Biochemist: What surface does this 84-residue minibinder cover on its target, a MarR-family DNA-binding transcriptional regulator from Ferrimonas?

The target sequence is MTASKPLVELQQFLPYRMASTASHISQGLAQVYGQAPFSLALAEWRILAQLARSGEANAKVIAQLTDMDKTKVSRGVKTLEAKGLLHKRQDSQDNRATNLSLNQQGWQLYRDLAPLALAWESSLLSALTDAERQALFQILDKLDRQLERPVLID

The starting binder is MTPEQREELRKARDEYAEAAEAAGDDDDAAIKIFDYFFDEVLGIAEDDRPLIARYGSQRSDRADESGMDDAQLFIDLMDALLAQ

Predicted structure:
């Protein structure tokens, strides 16, 4: 009797497969931002990229937009400050809130790094047809929307 | 670092360790304490700023992999500076 056991085959179970592939992608991208001349940690790369998109933000907003722990954002901001890459401006309405943006060196580093990160992504995606690339992001959008829906089990 | 700067760093390191332990799981307090002491260390060890930045990045990546406590990460940085 080979009764069906509830076995989870990790490479055919989406949560584990997605996590594994995401980890390999992150390790690959880290070779772009993590080596000289950029020498950034993951948190620093995310903060830098977010500030380039937002222009200016405080640490709380950065944590929300990057989905990072507040203490990791705080540490990353301080390291980026020590690297001389950030401009700080005191918020006029909340004197405890510091608004962060990239200074001239931070922008130069981002402008040098971003094309390399995009080139790395293009190399990864070169295994896919244009149709597969479009379908991939559509599938991810659908899954994200499904995860936001309430459970309708009763 | 001069001997005076080294003694100042040792004192800041011990004070941070005590304050961080007292903050416990209060993330807002922990962030304010870290922010204050990090600026102190940058002021004390001005000539080591590039090293502080590089070591902080390297320790940050290691902490993510190992789940190391954030307070211990900063203590380890200060201990590495003192060991020079």
């Amino acid at each position: 009797m080979t009764a069906s056991k509830p076995l989870v085959e990790l490479q055919q179970f989406l949560p584990y497969r997605m996590a594994s592939t995401a980890s390999h992608i992150s390790q690959g991208l880290a070779q772009v931002y993590g080596q000289a001349p950029f020498s950034l940690a993951l948190a620093e790369w995310r903060i830098l990229a977010q500030l380039a998109r937002s222009g200016e933000a405080n640490a709380k907003v950065i944590a929300q937009l990057t989905d990072m722990d507040k203490t990791k954002v705080s540490r990353g901001v301080k390291t980026l400050e020590a690297k001389g890459l950030l401009h700080k401006r005191q918020d006029s309405q909340d004197n405890r809130a510091t608004n962060l943006s990239l200074n001239q060196q931070g922008w130069q580093l981002y402008r040098d790094l971003a094309p390399l990160a995009l080139a790395w992504e293009s190399s990864l995606l070169s295994a896919l047809t244009d149709a597969e690339r479009q379908a991939l992001f559509q599938i991810l959008d659908k899954l994200d929307r499904q995860l936001e829906r309430p459970v309708l089990i009763d | 670092m001069t001997p005076e700067q080294r003694e100042e760093l040792r004192k800041a390191r011990d004070e941070y360790a005590e304050a961080a332990e007292a903050a416990g799981d209060d993330d807002d307090a922990a962030i304010k304490i870290f922010d204050y002491f990090f600026d102190e260390v940058l002021g004390i060890a001005e000539d080591d700023r590039p090293l502080i930045a590089r070591y902080g990045s390297q320790r940050s990546d290691r902490a993510d992999e190992s789940g190391m406590d954030d307070a211990q990460l900063f203590i380890d940085l200060m201990d590495a500076l003192l060991a020079q």

Structural biologist: Mainly a basic helical stretch, target Lys70 to Lys83, plus a patch around target Ala41, Leu42 and Glu44. Binder helices 2, 3 and 4 make the contacts. Every structure and binding outcome here is computed, and none is measured.

Biochemist: Binder Ser57, on helix 3, hydrogen-bonds to target Glu44 and Lys83. Could S57F cost the binder some of its grip?

Structural biologist: Yes, the predicted grip loosens greatly. The mutant has no reliable placement on the target, so its contacts are unknown. Phenylalanine cannot make those hydrogen bonds and probably crowds this polar spot.

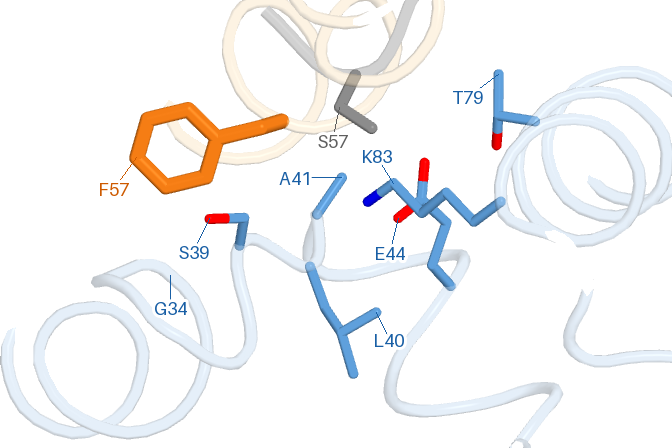
S57F near target Glu44 and Lys83, with the old side chain gray, the new one orange and target residues blue. Here and below, any dashes link polar atoms that lie close in one sampled model; some don't hold up in repeat predictions, and the text doesn't count them.

Biochemist: Binder Asp61 rests against target Ala41 and hydrogen-bonds to the backbone of target Leu42. Does binding get worse or better with D61E?

Structural biologist: Worse, the prediction says, with no dependable binding arrangement. The charge is unchanged, so the backbone bond may need aspartate's shorter reach.

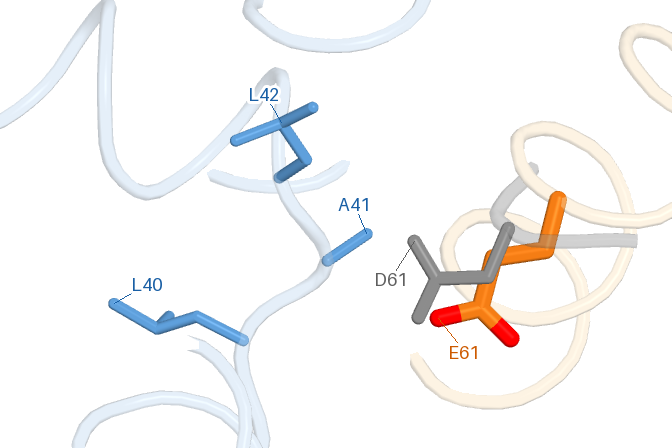
D61E beside target Leu40, Ala41 and Leu42.

Biochemist: Binder Asp64 forms a salt bridge with target Lys72. What's D64Y likely to do to binding?

Structural biologist: Likely diminish it, and the modelled complex becomes uncertain. A bulky neutral ring presumably suits this basic patch less well than a carboxylate.

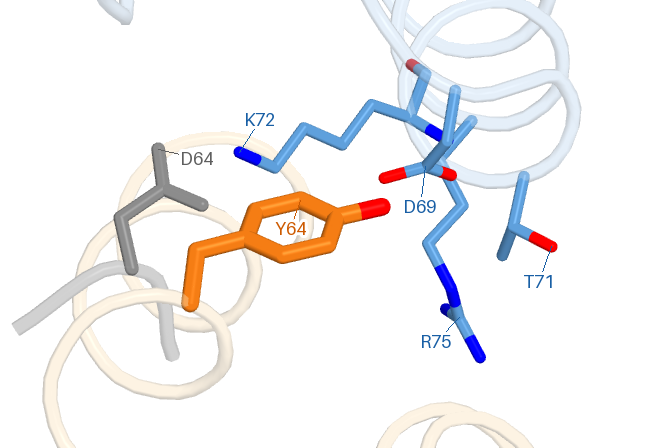
D64Y near target Lys72 and Arg75.

Biochemist: Binder Ile31 lies against target Lys70, Thr71 and Ser74, while binder Gly56 grazes target Thr79. Summarise the consequence of I31Q with G56H.

Structural biologist: Sharply reduced predicted binding, without a trustworthy fit. Glutamine may sacrifice nonpolar packing, or histidine may lack room where glycine sits. This mutant cannot separate the two.

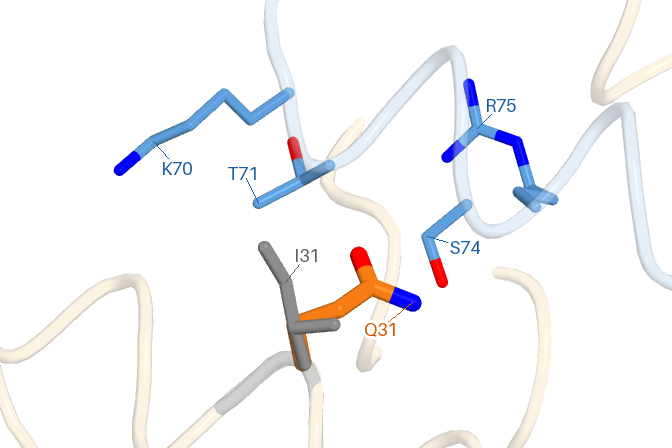
I31Q overlaid on the parent's pose, near target Lys70, Thr71 and Ser74.

Biochemist: Binder Arg49 touches target Ala82, and binder Ser57 and Asp61 make the hydrogen bonds already described. Does the R49M, S57D, D61L mutant lose affinity?

Structural biologist: Yes, much of the predicted affinity is lost, and no clear pose emerges. Aspartate at 57 could repel target Glu44, and a leucine side chain at 61 cannot hydrogen-bond to the target backbone, though the blame cannot be apportioned.

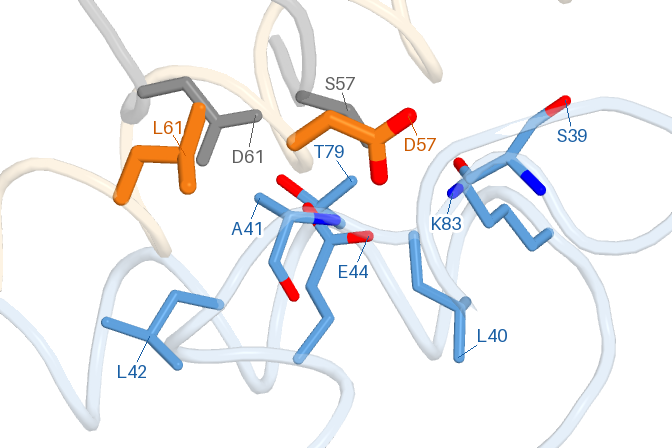
S57D and D61L overlaid on the parent's pose, near target Leu42, Glu44 and Lys83.

Biochemist: Binder Asp70 hydrogen-bonds to target Thr71 and pairs with target Arg75, close to target Asp69. Binder Asp27 skims target Lys70 and Thr71, and Met68, in a binder loop, has no lasting contact. Could D27E, M68E and D70N together loosen the grip?

Structural biologist: No, the predicted grip tightens greatly, and this becomes the parent sequence. Binder Asn70 hydrogen-bonds to the target's Thr71 backbone and to Arg75, which it also lies against. Binder Glu27 reaches target Thr71, while binder Glu68 stays unengaged.

Elsewhere, binder Asp39 gains a salt bridge to target Lys88, and binder Leu42 meets target Glu81. Binder Asp64 trades its bridge with target Lys72 for packing, and binder Arg49 and Asp61 lose their packing against the target alanines. Asparagine plausibly relieves repulsion from target Asp69 while keeping polar contacts, but no single replacement can take the credit.

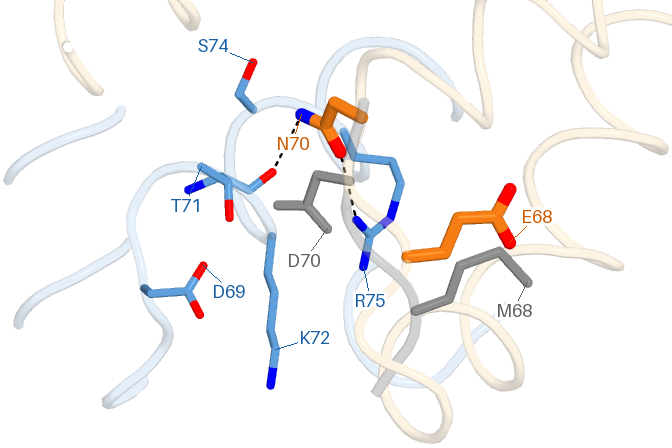
D70N and M68E, shown with target Asp69, Thr71 and Arg75.

Biochemist: Binder Leu42 touches target Glu81 and Ala82, binder Ala53 touches target Ala82 and Lys83, and binder Ser57 keeps its hydrogen bonds. Is binding worse or better with L42R, A53W and S57V?

Structural biologist: Far worse, most likely, as the prediction finds no convincing complex. Tryptophan may be too large for alanine's space, and valine lacks serine's hydroxyl. The arginine's share is unknown.

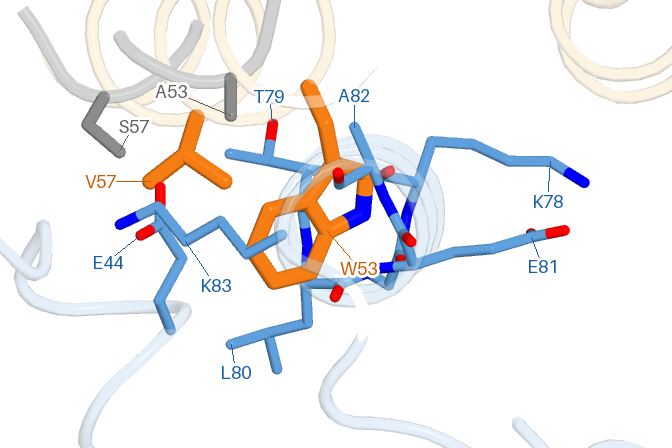
S57V and A53W overlaid on the parent's pose, near target Glu44, Ala82 and Lys83.

Biochemist: Binder Phe34 covers target Ser74, Arg75 and Lys78. Binder Asp39 bridges target Lys78 and Lys88, and binder Arg49 now only brushes target Glu81 and Ala82. Sum up the effect of F34H, D39G and R49L.

Structural biologist: Greatly reduced computed binding, with the placement unresolved. Histidine offers less nonpolar surface to the long basic side chains, and glycine removes the charge and may weaken helix 2. Either could contribute.

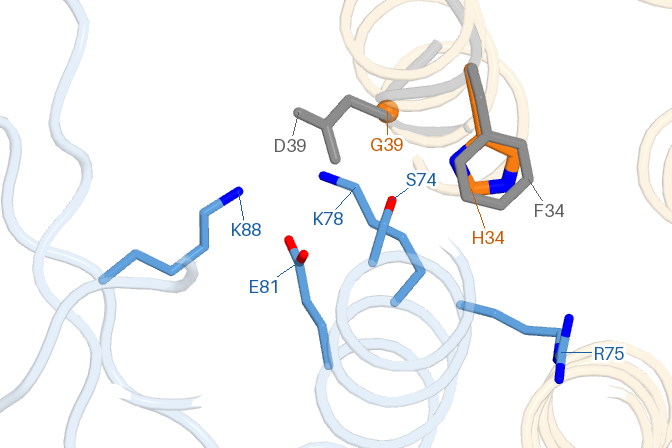
F34H and D39G overlaid on the parent's pose, near target Arg75, Lys78 and Lys88.

Biochemist: Binder Asp35 hydrogen-bonds to target Ser74 and leans on target Lys78. Does the D35E mutant lose affinity?

Structural biologist: Yes, predicted affinity falls steeply, and the pose is no longer reliable. Only a methylene is added, which suggests that side-chain length matters closely here.

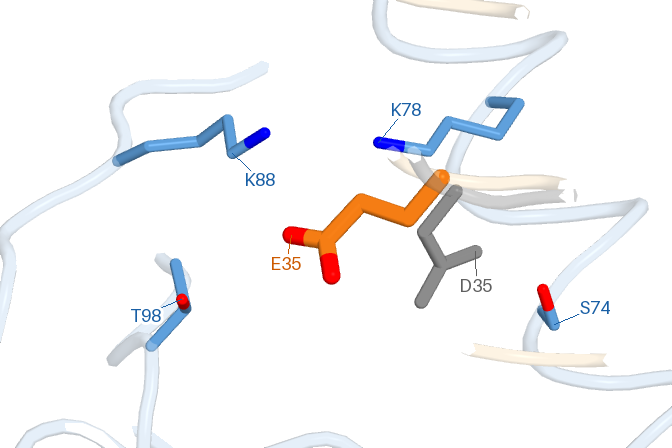
D35E overlaid on the parent's pose, near target Ser74 and Lys78.

Biochemist: Take that same binder Asp35, with the marginal Arg49. What are D35Q and R49L likely to do?

Structural biologist: Likely diminish binding a great deal, with no settled complex predicted. Glutamine is as long as glutamate, which fits a preference for a short residue at 35, although R49L may also matter.

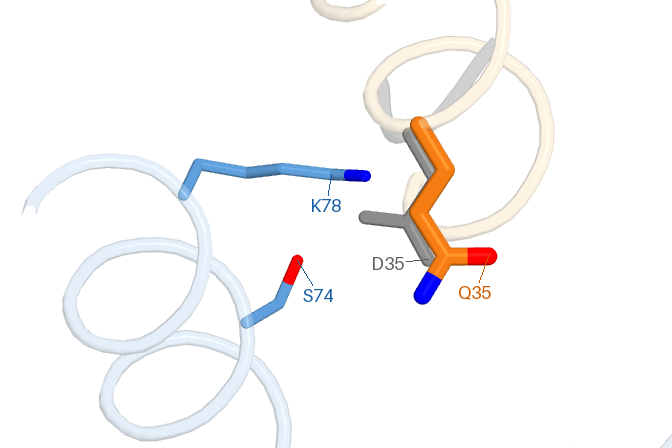
D35Q overlaid on the parent's pose, beside target Ser74 and Lys78.

Biochemist: Binder Asp39 pairs with target Lys78 and Lys88, and binder Asn70 bonds to target Thr71 and Arg75. Could D39M with N70I cost some grip?

Structural biologist: Yes, the modelled grip loosens severely, leaving no contacts to trust. Both new side chains are nonpolar, so the loss probably reflects forfeited salt bridges, hydrogen bonds or both.

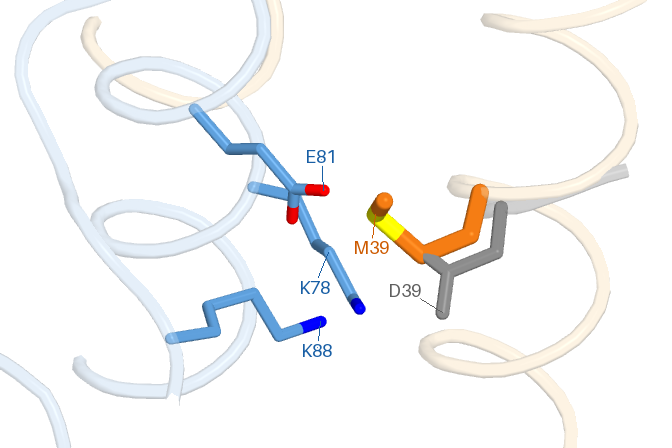
D39M overlaid on the parent's pose, near target Lys78, Glu81 and Lys88.

Biochemist: Binder Lys32, on helix 2, has no consistent partner on the target. Does binding get worse or better with K32E?

Structural biologist: Better, by prediction, and the parent sequence takes up this replacement. Binder Glu32 only just reaches target Arg96. The gain may come from a better overall charge match with the basic surface.

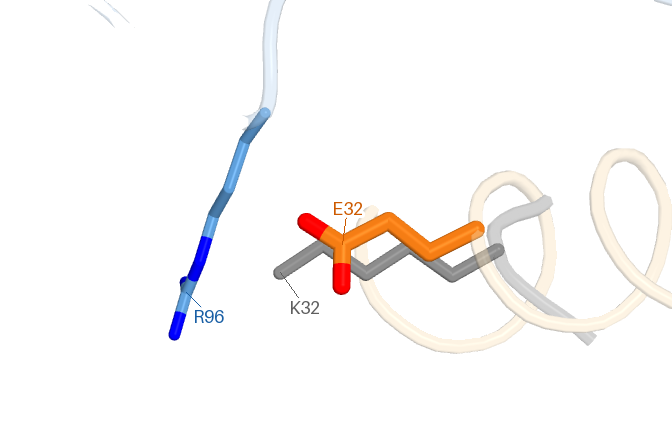
K32E with target Arg96.

Biochemist: Binder Tyr16, on helix 1, and Leu51, on helix 3, make no sustained contact with the target. What are Y16F and L51F likely to do to binding?

Structural biologist: Likely enhance it, according to the prediction, so both join the parent sequence. Neither phenylalanine engages the target, and binder Glu27 merely switches from a hydrogen bond with target Thr71 to packing. The contacts don't explain the gain, though altered packing within the binder is possible.

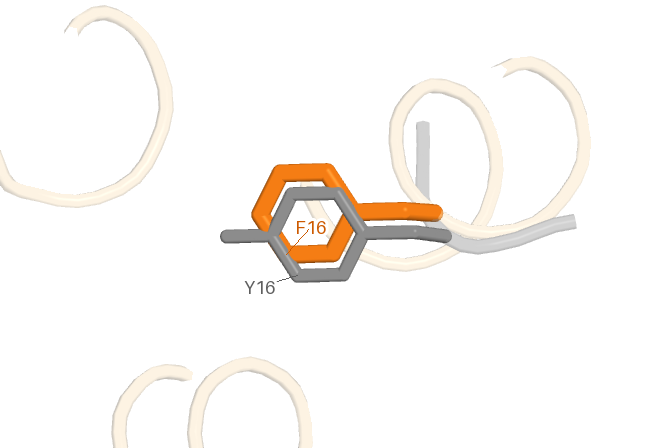
Y16F, with no target residue close enough to draw.

Biochemist: Binder Asp28 forms a salt bridge with target Lys70, while binder Glu32 now has no regular partner. Summarise the consequence of D28V with E32D.

Structural biologist: Much reduced predicted binding. Binder Val28 loses touch with the target, although binder Asp32 bridges to target Arg96 and binder Asp64 regains its bridge to target Lys72. Binder Asp61 and Asn70 lose their bonds to the target backbone, and binder Glu27 its packing against target Thr71. Asp28 may help seat the whole binder, though it is not changed alone. New salt bridges need not mean a better interface.

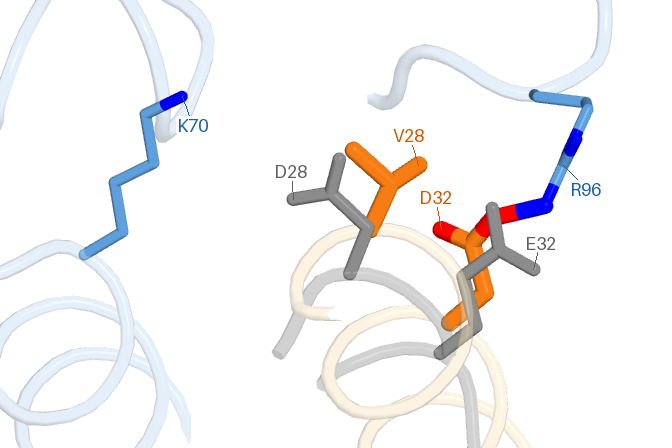
D28V and E32D with target Lys70 and Arg96.

Biochemist: Binder Ile52 contacts target Ala82, binder Asp64 lies along target Lys72 and pairs with target Arg75, and binder Glu32 remains free. Does the E32Q, I52T, D64A mutant lose affinity?

Structural biologist: Yes, a large loss is expected, and the binder's position becomes doubtful. Removing two acids probably weakens attraction to the basic surface, and threonine may pack less well than isoleucine.

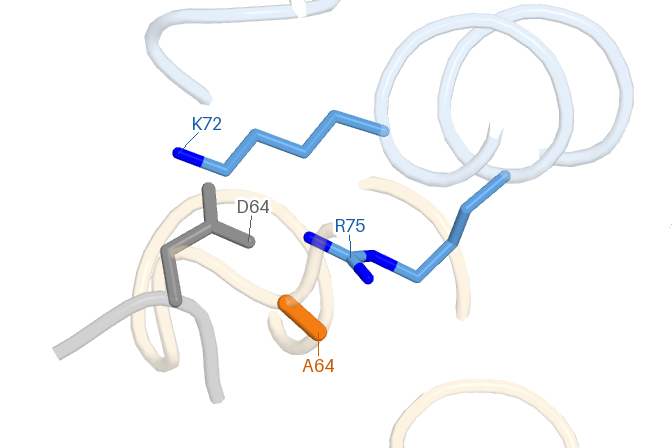
D64A overlaid on the parent's pose, near target Lys72 and Arg75.

Biochemist: Binder Ile31 sits against target Lys70 and Thr71, binder Asp39 bridges target Lys78 and Lys88, and binder Ile52 meets target Ala82. Could I31H, D39S and I52L weaken the grip?

Structural biologist: Yes, the predicted grip is far looser, with no credible pose. Serine would ease repulsion from nearby target Glu81 but cannot form the salt bridges. Changing the two isoleucines may also spoil the packing.

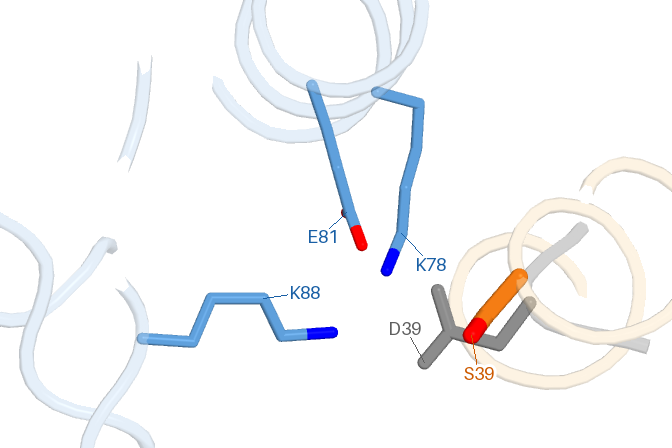
D39S overlaid on the parent's pose, near target Lys78, Glu81 and Lys88.

Biochemist: Binder Leu42 rests on target Glu81 and Ala82. Is binding worse or better with L42M?

Structural biologist: Most likely neither. The prediction is about the same, so the parent sequence keeps leucine. Binder Met42 retains packing only with target Ala82, and binder Glu27 gains a salt bridge to target Lys70. A similarly sized nonpolar residue seems tolerated.

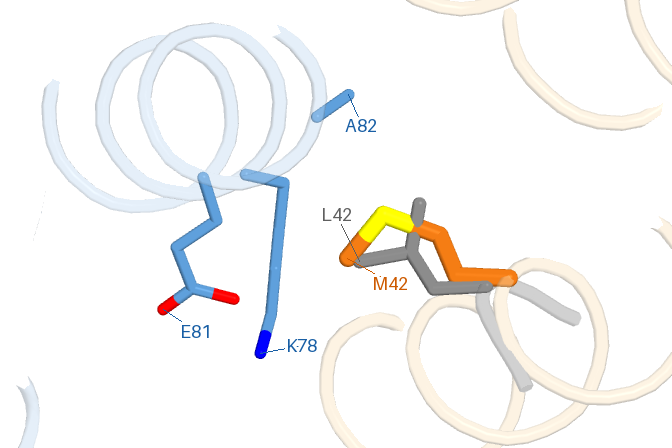
L42M near target Lys78, Glu81 and Ala82.

Biochemist: Which design comes out best overall?

Structural biologist: The one carrying Y16F, D27E, K32E, L51F, M68E and D70N. It is predicted to bind far better than the starting binder, with a confidently modelled interface.

Its sequence is MTPEQREELRKARDEFAEAAEAAGDDEDAAIEIFDYFFDEVLGIAEDDRPFIARYGSQRSDRADESGEDNAQLFIDLMDALLAQ

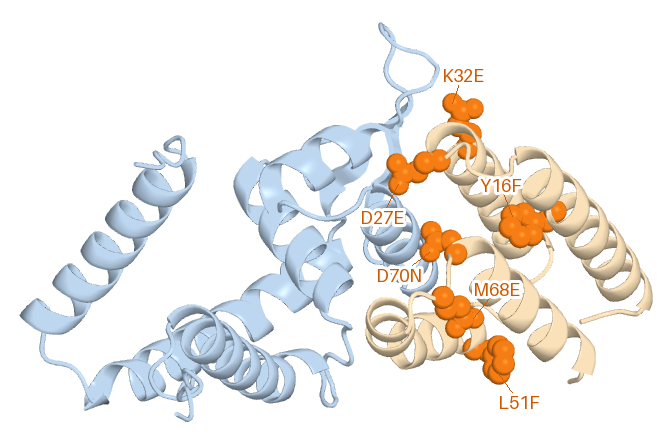
The whole final complex, with the target pale blue, the binder pale orange and side chains that differ from the start as orange spheres.

Biochemist: What does this target want from a binder?

Structural biologist: The predictions favor acids facing its basic residues: binder Asp28 at target Lys70, Asp39 at target Lys78 and Lys88, and Asp64 at target Lys72 and Arg75. They also prefer glutamate to lysine at binder position 32. Among these charges, binder Ile31, Phe34, Phe38 and Leu73 supply nonpolar packing, while binder Leu42, Ile52 and the small Ala53 surround target Ala82. Many of these roles are inferred only from contacts or combined replacements.

Single replacements give the clearest lesson, which is to keep the binder's hydrogen-bonding Asp35, Ser57 and Asp61 short and polar. Neutral Asn70 near target Asp69 is favored as part of a group, as are the binder's phenylalanines at 16 and 51. The predictions argue against lengthening binder Asp35 or Asp61, putting aromatic bulk at 57 or 64, and stripping acids from the binding face.